# A minibinder against a ketosteroid isomerase-like protein

The binder covers a patch of strands and loops on a ketosteroid isomerase-like protein from Actinomycetes. Tryptophan, tyrosine and aliphatic side chains make much of this surface hydrophobic, with charged residues and exposed backbone groups alongside them.

Target sequence: MAREVRAYVDAVNARDLDALVAAFGPDGVVIDVTRPIRGHDAIREWARAEVIGGTLKVVSIAERRSNGQKLLVHWAPAGSGGWRAYYDFTVSGGRIVRADLQYA

Starting binder, 82 residues: MIQKNIRKVMESFSEKEQKKFVKYLKNGGMTKAMSMVRKILKKLGFSKDDQYDVATEMLSKVAEAMREGVTSEKELVNVLLN

Predicted complex (target, then binder):
């Protein structure tokens, strides 16, 4: 798993909001199904409200690219049994510039 | 089997409620949309496993239709009913 992608996964499971935000570049974007969440301030608010407290399990690496990886994951937010999703990460300059989150 | 359960969920709503429901799914994020759908399925008496299976299929159908350019709530309701 790419270093930048591992940083995101580890931050989620450590419940480390600062590390989660730092995994993204300053203009990074999360596409939450259809909803764009752009920049550190918005990503921090999104992650605090909807991510921290959950458990993210990587099931497999579905695609490998020179500039990113698409993961098959099991996402279980707090108080939930979770569901399968595809998390497609694009990286540049040692940081995540786009994380596209879709139902599997 | 899952489609029959999706239809059961949609038919528990009035037409107005169906449109409001898909509008929420269209504009909501993964965690919030799934949480809402699971609560509805629980209230309708679905088992825990069926809650996840039915909710995932409903949300996947809506997201997939939107990726193909479907934006109208009326059409998204039709996607769920068929």
């Amino acid at each position: 798993m790419a270093r930048e992608v591992r940083a995101y996964v580890d931050a989620v499971n450590a419940r480390d909001l600062d590390a989660l935000v730092a995994a993204f570049g300053p203009d990074g974007v999360v596409i939450d199904v259809t909803r764009p969440i752009r920049g550190h301030d918005a990503i921090r608010e999104w992650a605090r409200a909807e991510v921290i407290g959950g458990t993210l399990k990587v099931v497999s690496i579905a695609e490998r690219r020179s500039n990113g990886q698409k993961l098959l994951v099991h996402w279980a937010p707090a108080g939930s049994g979770g569901w399968r999703a595809y998390y497609d990460f694009t990286v540049s300059g040692g940081r995540i510039v786009r994380a596209d989150l879709q139902y599997a | 089997m899952i489609q029959k359960n999706i239809r059961k969920v949609m038919e528990s709503f009035s037409e107005k409620e169906q449109k409001k429901f898909v509008k929420y799914l269209k504009n909501g994020g993964m965690t919030k949309a799934m949480s809402m759908v699971r609560k509805i399925l629980k209230k309708l008496g679905f088992s825990k496993d069926d809650q996840y299976d039915v909710a995932t299929e409903m949300l996947s159908k809506v997201a997939e239709a939107m990726r193909e350019g479907v934006t109208s709530e009326k059409e998204l309701v039709n996607v769920l009913l068929n």

The binder meets this surface mainly through helices 3 and 4. All structures and binding effects described here are computed, not measured. Each design makes one substitution in the incumbent, the best design so far.

## Helix 3 and the loop leading into it

Thr31→Asp changes a binder residue near the start of helix 3 that hydrogen-bonds to the target's Trp75 and rests against Pro77. The design scores far below the starting binder, which remains the incumbent. No reliable bound arrangement emerges. A carboxylate probably cannot fill the hydroxyl's role, and is costly to strip of water beside these rings.

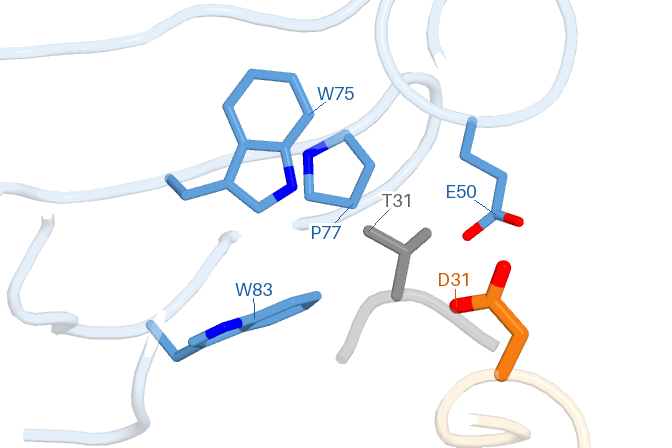
Thr31→Asp laid onto the earlier pose, with the old side chain gray, the new one orange, and target residues Glu50, Trp75, Pro77 and Trp83 blue. Only one of the repeated predictions is pictured each time, with dashes for its possible hydrogen bonds; the text counts only contacts that most of the models share.

Gly29→Tyr adds a ring to the binder's loop, where glycine only grazes the target's Asp32, Val33, Arg35 and Tyr103. Predicted affinity decreases sharply, and the substitution is dropped. The binder cannot be placed with confidence. There may be no room for the ring, or the loop may need backbone angles that favor glycine.

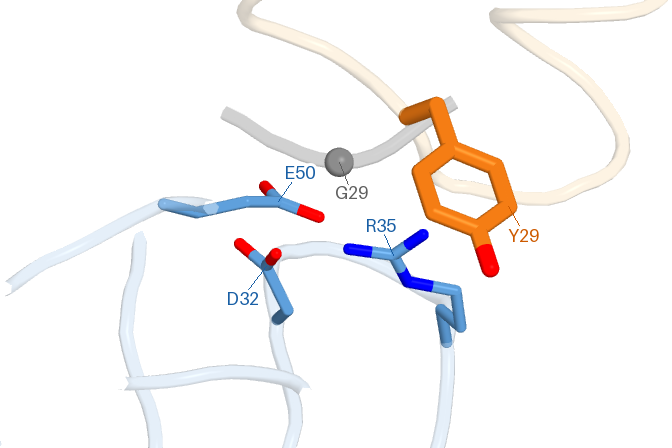
Gly29→Tyr laid onto the earlier pose, with target residues Asp32, Arg35 and Glu50.

Gly29→Asp puts a shorter, charged side chain at the same lightly contacting position. Predicted binding is greatly reduced, so glycine stays. The bound arrangement is again uncertain, and the nearby target Arg35 offers no apparent rescue. The difficulty seems to extend beyond aromatic bulk.

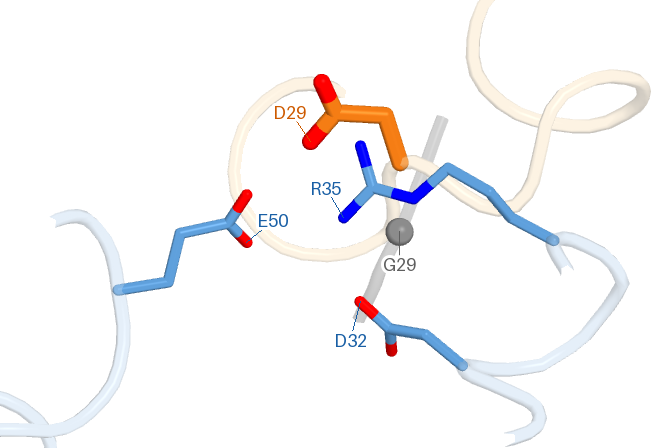
Gly29→Asp laid onto the earlier pose, beside target residues Asp32, Arg35 and Glu50.

Gly28→Ser alters the neighboring binder glycine, which just brushes the target's Asp32. This design far outperforms the start in silico and becomes the incumbent. Ser28 makes no lasting contact with the target, so contacts do not explain the gain. Serine is less flexible than glycine and may help hold the loop in its binding shape.

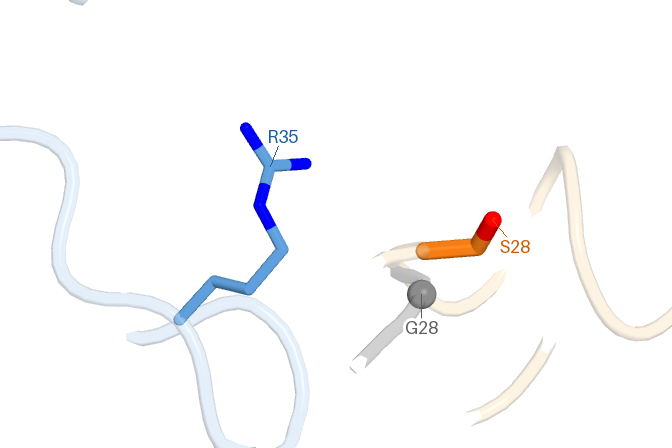
Gly28→Ser with target residue Arg35.

Thr31→Phe replaces the binder threonine that touches the target's Trp75 and Pro77 with a nonpolar ring. The result is expected to be a much weaker binder and is set aside. Phe31 lies against target Glu50 instead. The binder's Lys32 loses its packing against Glu50, and its Arg38 loses a hydrogen bond to the target's Gly82 backbone, suggesting that the ring displaces helix 3.

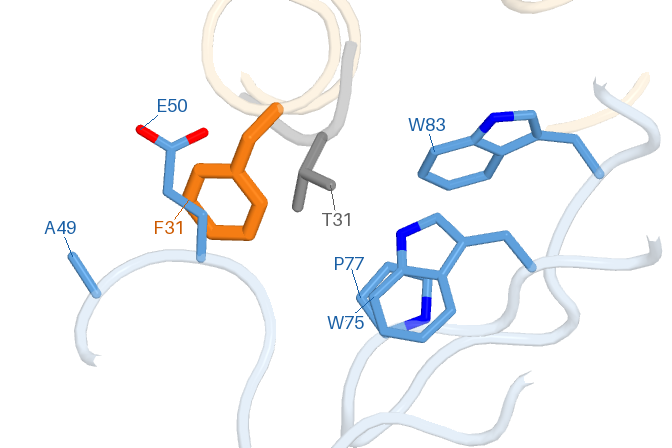
Thr31→Phe among target residues Ala49, Glu50, Trp75, Pro77 and Trp83.

## The flanking helices

Tyr52→Glu changes binder helix 4, where the incumbent's tyrosine leans on the target's Trp83 and hydrogen-bonds to the Arg84 backbone. Predicted affinity increases, and Glu52 joins Ser28 in the incumbent. The glutamate only skims those target residues in this model, so direct contacts do not account for the result. Its negative charge may suit the neighborhood of Arg84.

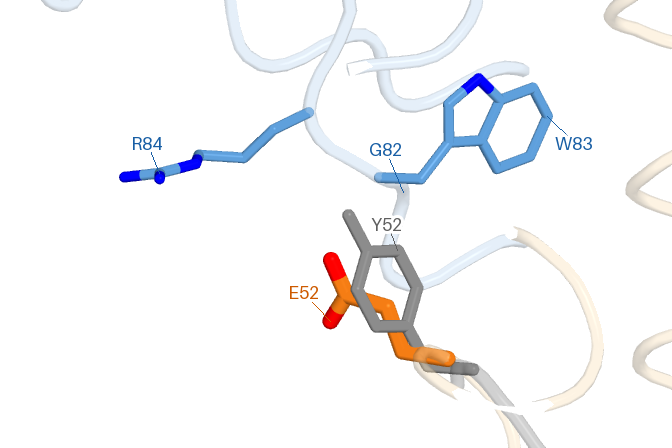
Tyr52→Glu beside target residues Gly82, Trp83 and Arg84.

Leu25→Ala shortens a residue in binder helix 2 that has no persistent target contact. The design scores below the incumbent, and leucine is kept. Alanine does not engage the target either. The effect is presumably indirect, perhaps through poorer packing within the binder just ahead of the loop.

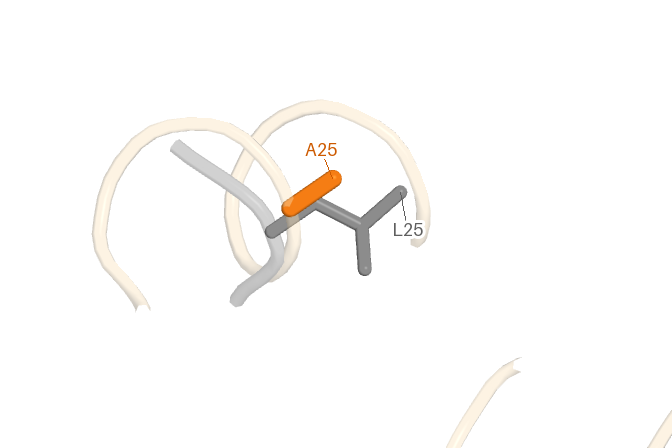
Leu25→Ala, with no target residue close enough to be drawn.

## Helix 3 and the target's tryptophans

Met30→Tyr replaces a binder side chain nestled among the target's Val33, Trp83, Ala85, Leu101, Gln102 and Tyr103, at a position that also makes a backbone hydrogen bond to Asp32. The design underperforms badly in silico and is not kept. It yields no dependable model of the complex. A flexible methionine can probably follow this largely hydrophobic pocket in a way that a rigid ring cannot.

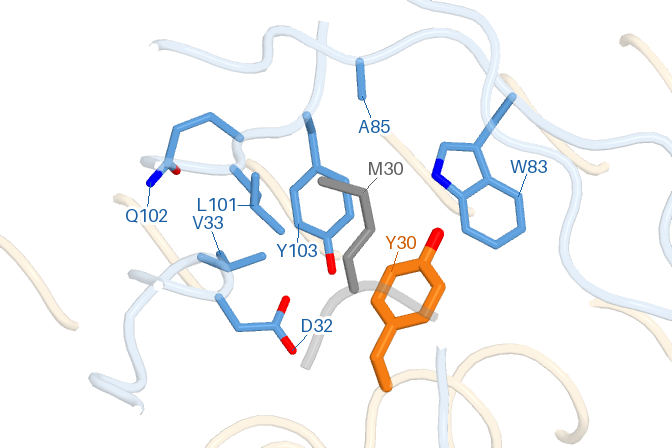
Met30→Tyr laid onto the earlier pose, among target residues Asp32, Val33, Trp83, Ala85, Leu101, Gln102 and Tyr103.

Thr31→Tyr places a hydroxyl-bearing ring where the binder's threonine meets target Trp75 and Pro77. Predicted affinity decreases steeply, leaving the incumbent in place. Tyr31 touches the target's Glu50 and Pro77 but makes no bond to Trp75, likely because its hydroxyl sits too far from the backbone. Binder Lys26 gains a backbone hydrogen bond to target Thr34, while binder Lys32 loses its packing against Glu50.

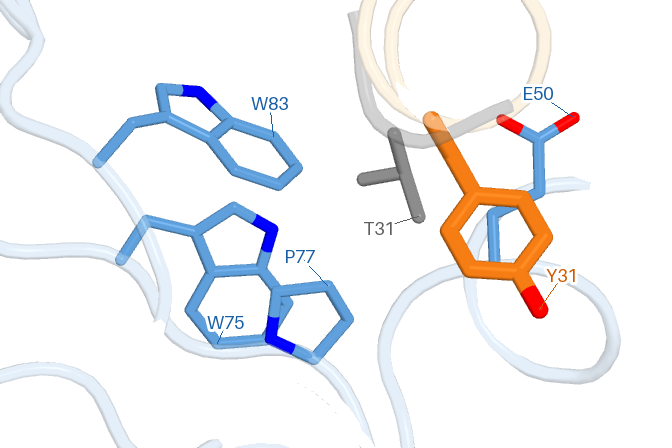
Thr31→Tyr with target residues Glu50, Trp75, Pro77 and Trp83.

Arg38→Met, farther along binder helix 3, replaces a residue that hydrogen-bonds to the backbone of target Gly82. Predicted binding is improved, and this design becomes the incumbent. Met38 settles against the target's Trp83, and binder Arg67 gains a hydrogen bond to the backbone of target Val33. Covering the tryptophan is plausibly worth more than a surface hydrogen bond for which water competes.

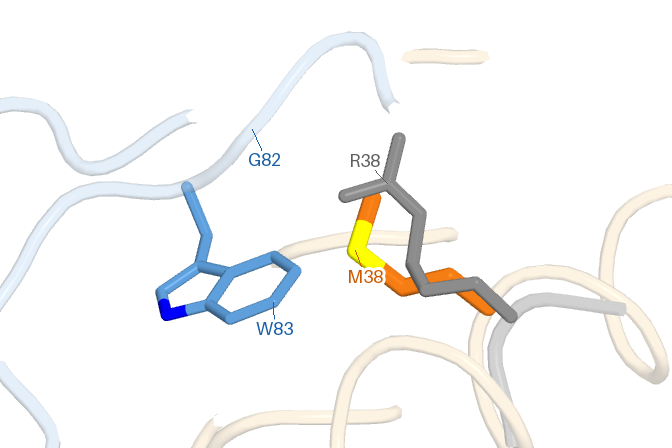
Arg38→Met beside target residues Gly82 and Trp83.

## Around the target's Tyr103 and the central pocket

Leu59→Val trims a residue of binder helix 4 that rests on the target's Tyr103. Predicted binding is essentially unchanged, and the incumbent keeps leucine. Valine reaches the same ring, which suggests that this contact tolerates some variation in size.

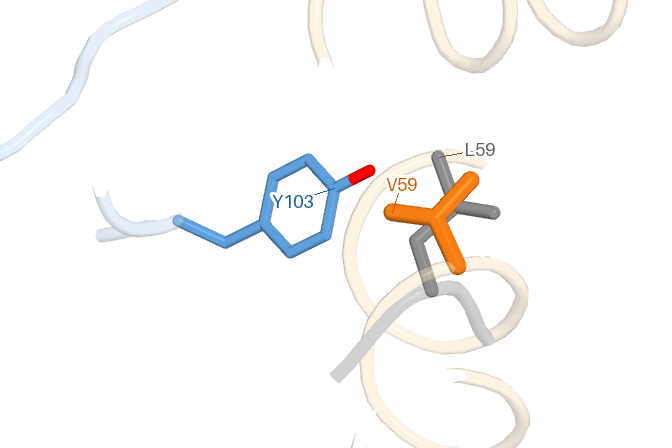
Leu59→Val with target residue Tyr103.

Met30→Tyr recurs, now with Met38 in the binder and the original methionine still in the pocket lined by target Val33, Trp83 and their neighbors. The design scores far below the incumbent and is discarded. Tyr30 keeps the backbone bond to the target's Asp32, reaches Trp75 and hydrogen-bonds to Tyr87, but gives up Ala85, Leu101 and Gln102. The new contacts apparently do not make up for methionine's fit.

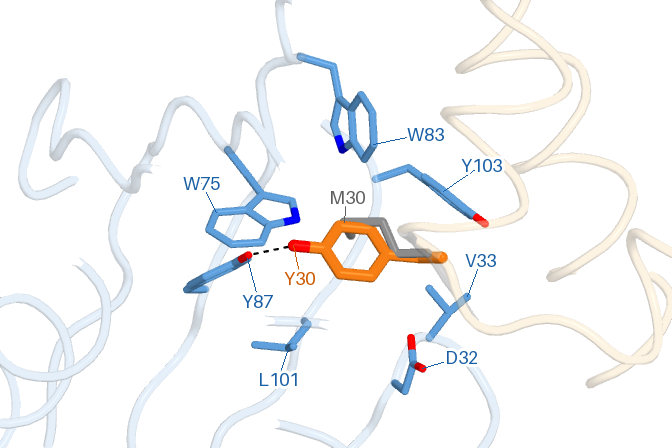
Met30→Tyr among target residues Asp32, Val33, Trp75, Trp83, Tyr87, Leu101 and Tyr103.

Gly29→Met puts a flexible side chain where the binder's loop lightly touches target Asp32, Arg35 and Tyr103. A far weaker binder is expected, and glycine is retained. Met29 finds no stable partner on the target. Binder Ser28 now packs against target Arg35 and makes a backbone hydrogen bond to it, but binder Met30 loses its bond to Asp32 and its contacts with Trp83 and Ala85. The loop appears to rearrange and partly unseat Met30.

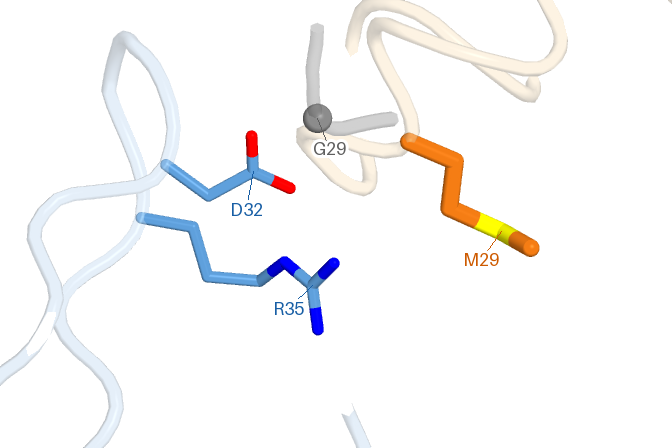
Gly29→Met beside target residues Asp32 and Arg35.

Thr31→Met exchanges the binder's partner for target Trp75 and Pro77 for a longer, unbranched residue. The design underperforms the incumbent by a wide margin in silico, so threonine stays. Met31 touches the target's Glu50, Pro77 and Trp83 without bonding to Trp75. The binder's Lys32, Met38 and Arg67 lose their packing against target Glu50, Trp83 and Thr34, respectively. Even flexible bulk seems to disturb the wider interface.

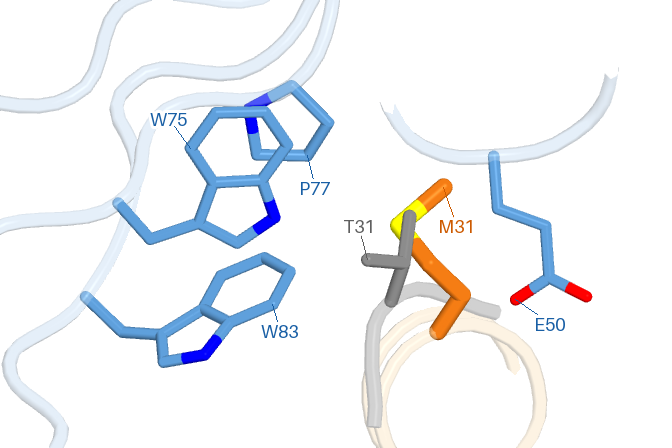
Thr31→Met with target residues Glu50, Trp75, Pro77 and Trp83.

Ser60→Met lengthens a residue of binder helix 4 that scarcely reaches the target's Tyr103. The design scores about level with the incumbent and is not carried forward. Met60 does pack against Tyr103, but may add little because the binder's Met30, Met34 and Leu59 already contact that residue.

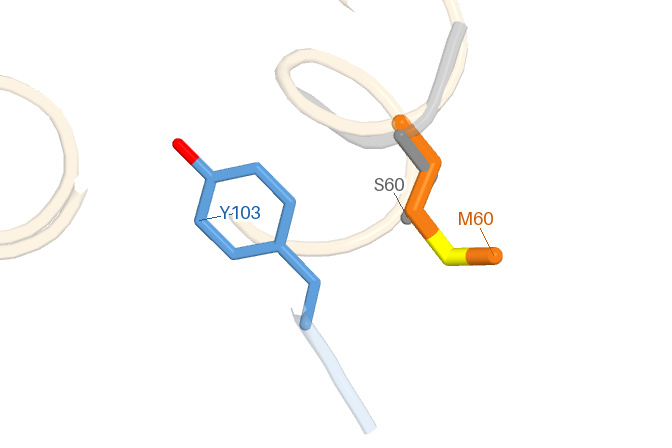
Ser60→Met beside target residue Tyr103.

Ser60→Phe puts a ring in place of the same serine at the fringe of target Tyr103. Predicted affinity stays about the same, and the incumbent stands. Phe60 makes only glancing contact with Tyr103, consistent with a position at the edge of the interface.

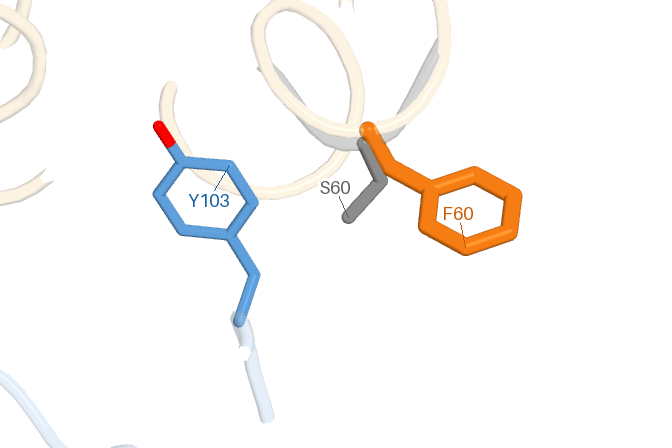
Ser60→Phe beside target residue Tyr103.

## The interface as a whole

The best design overall is Gly28→Ser + Tyr52→Glu + Arg38→Met. It scores far above the start, and its interface is predicted with confidence.

Final sequence: MIQKNIRKVMESFSEKEQKKFVKYLKNSGMTKAMSMVMKILKKLGFSKDDQEDVATEMLSKVAEAMREGVTSEKELVNVLLN

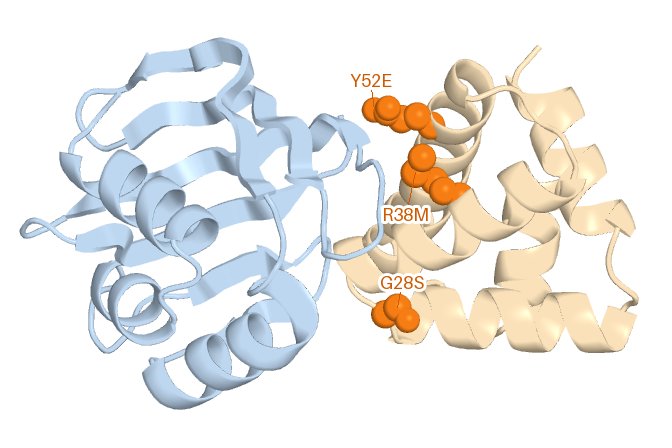
The final complex, with the target pale blue, the binder pale orange and the side chains that differ from the start as orange spheres.

The predictions favor a binder anchored by Gly29, Met30 and Thr31. Glycine appears to permit the loop's close approach, methionine fills the pocket around the target's Val33, Trp83 and Tyr103, and threonine offers a compact hydrogen-bonding partner to Trp75. Just upstream, serine is favored over glycine at binder position 28 and leucine over alanine at 25, probably for the binder's own shape.

Around this anchor, the models favor nonpolar cover for the target's Trp83 and Tyr103, supplied by the binder's Met34, Met38 and leucine or valine at 59. Glutamate is preferred to tyrosine at 52, and in the final model it lies against target Trp83 and bonds to the Arg84 backbone. Binder Lys32 meets target Glu50, and binder Arg67 engages Val33, Thr34 and Gln102, although these positions, like Met34, are untested by substitution.

Extra hydrophobic bulk at binder position 60 brings no predicted benefit. The predictions argue most strongly against replacing Gly29, putting tyrosine at 30, or placing an acidic or bulky side chain at 31, even where the new residue makes contacts of its own.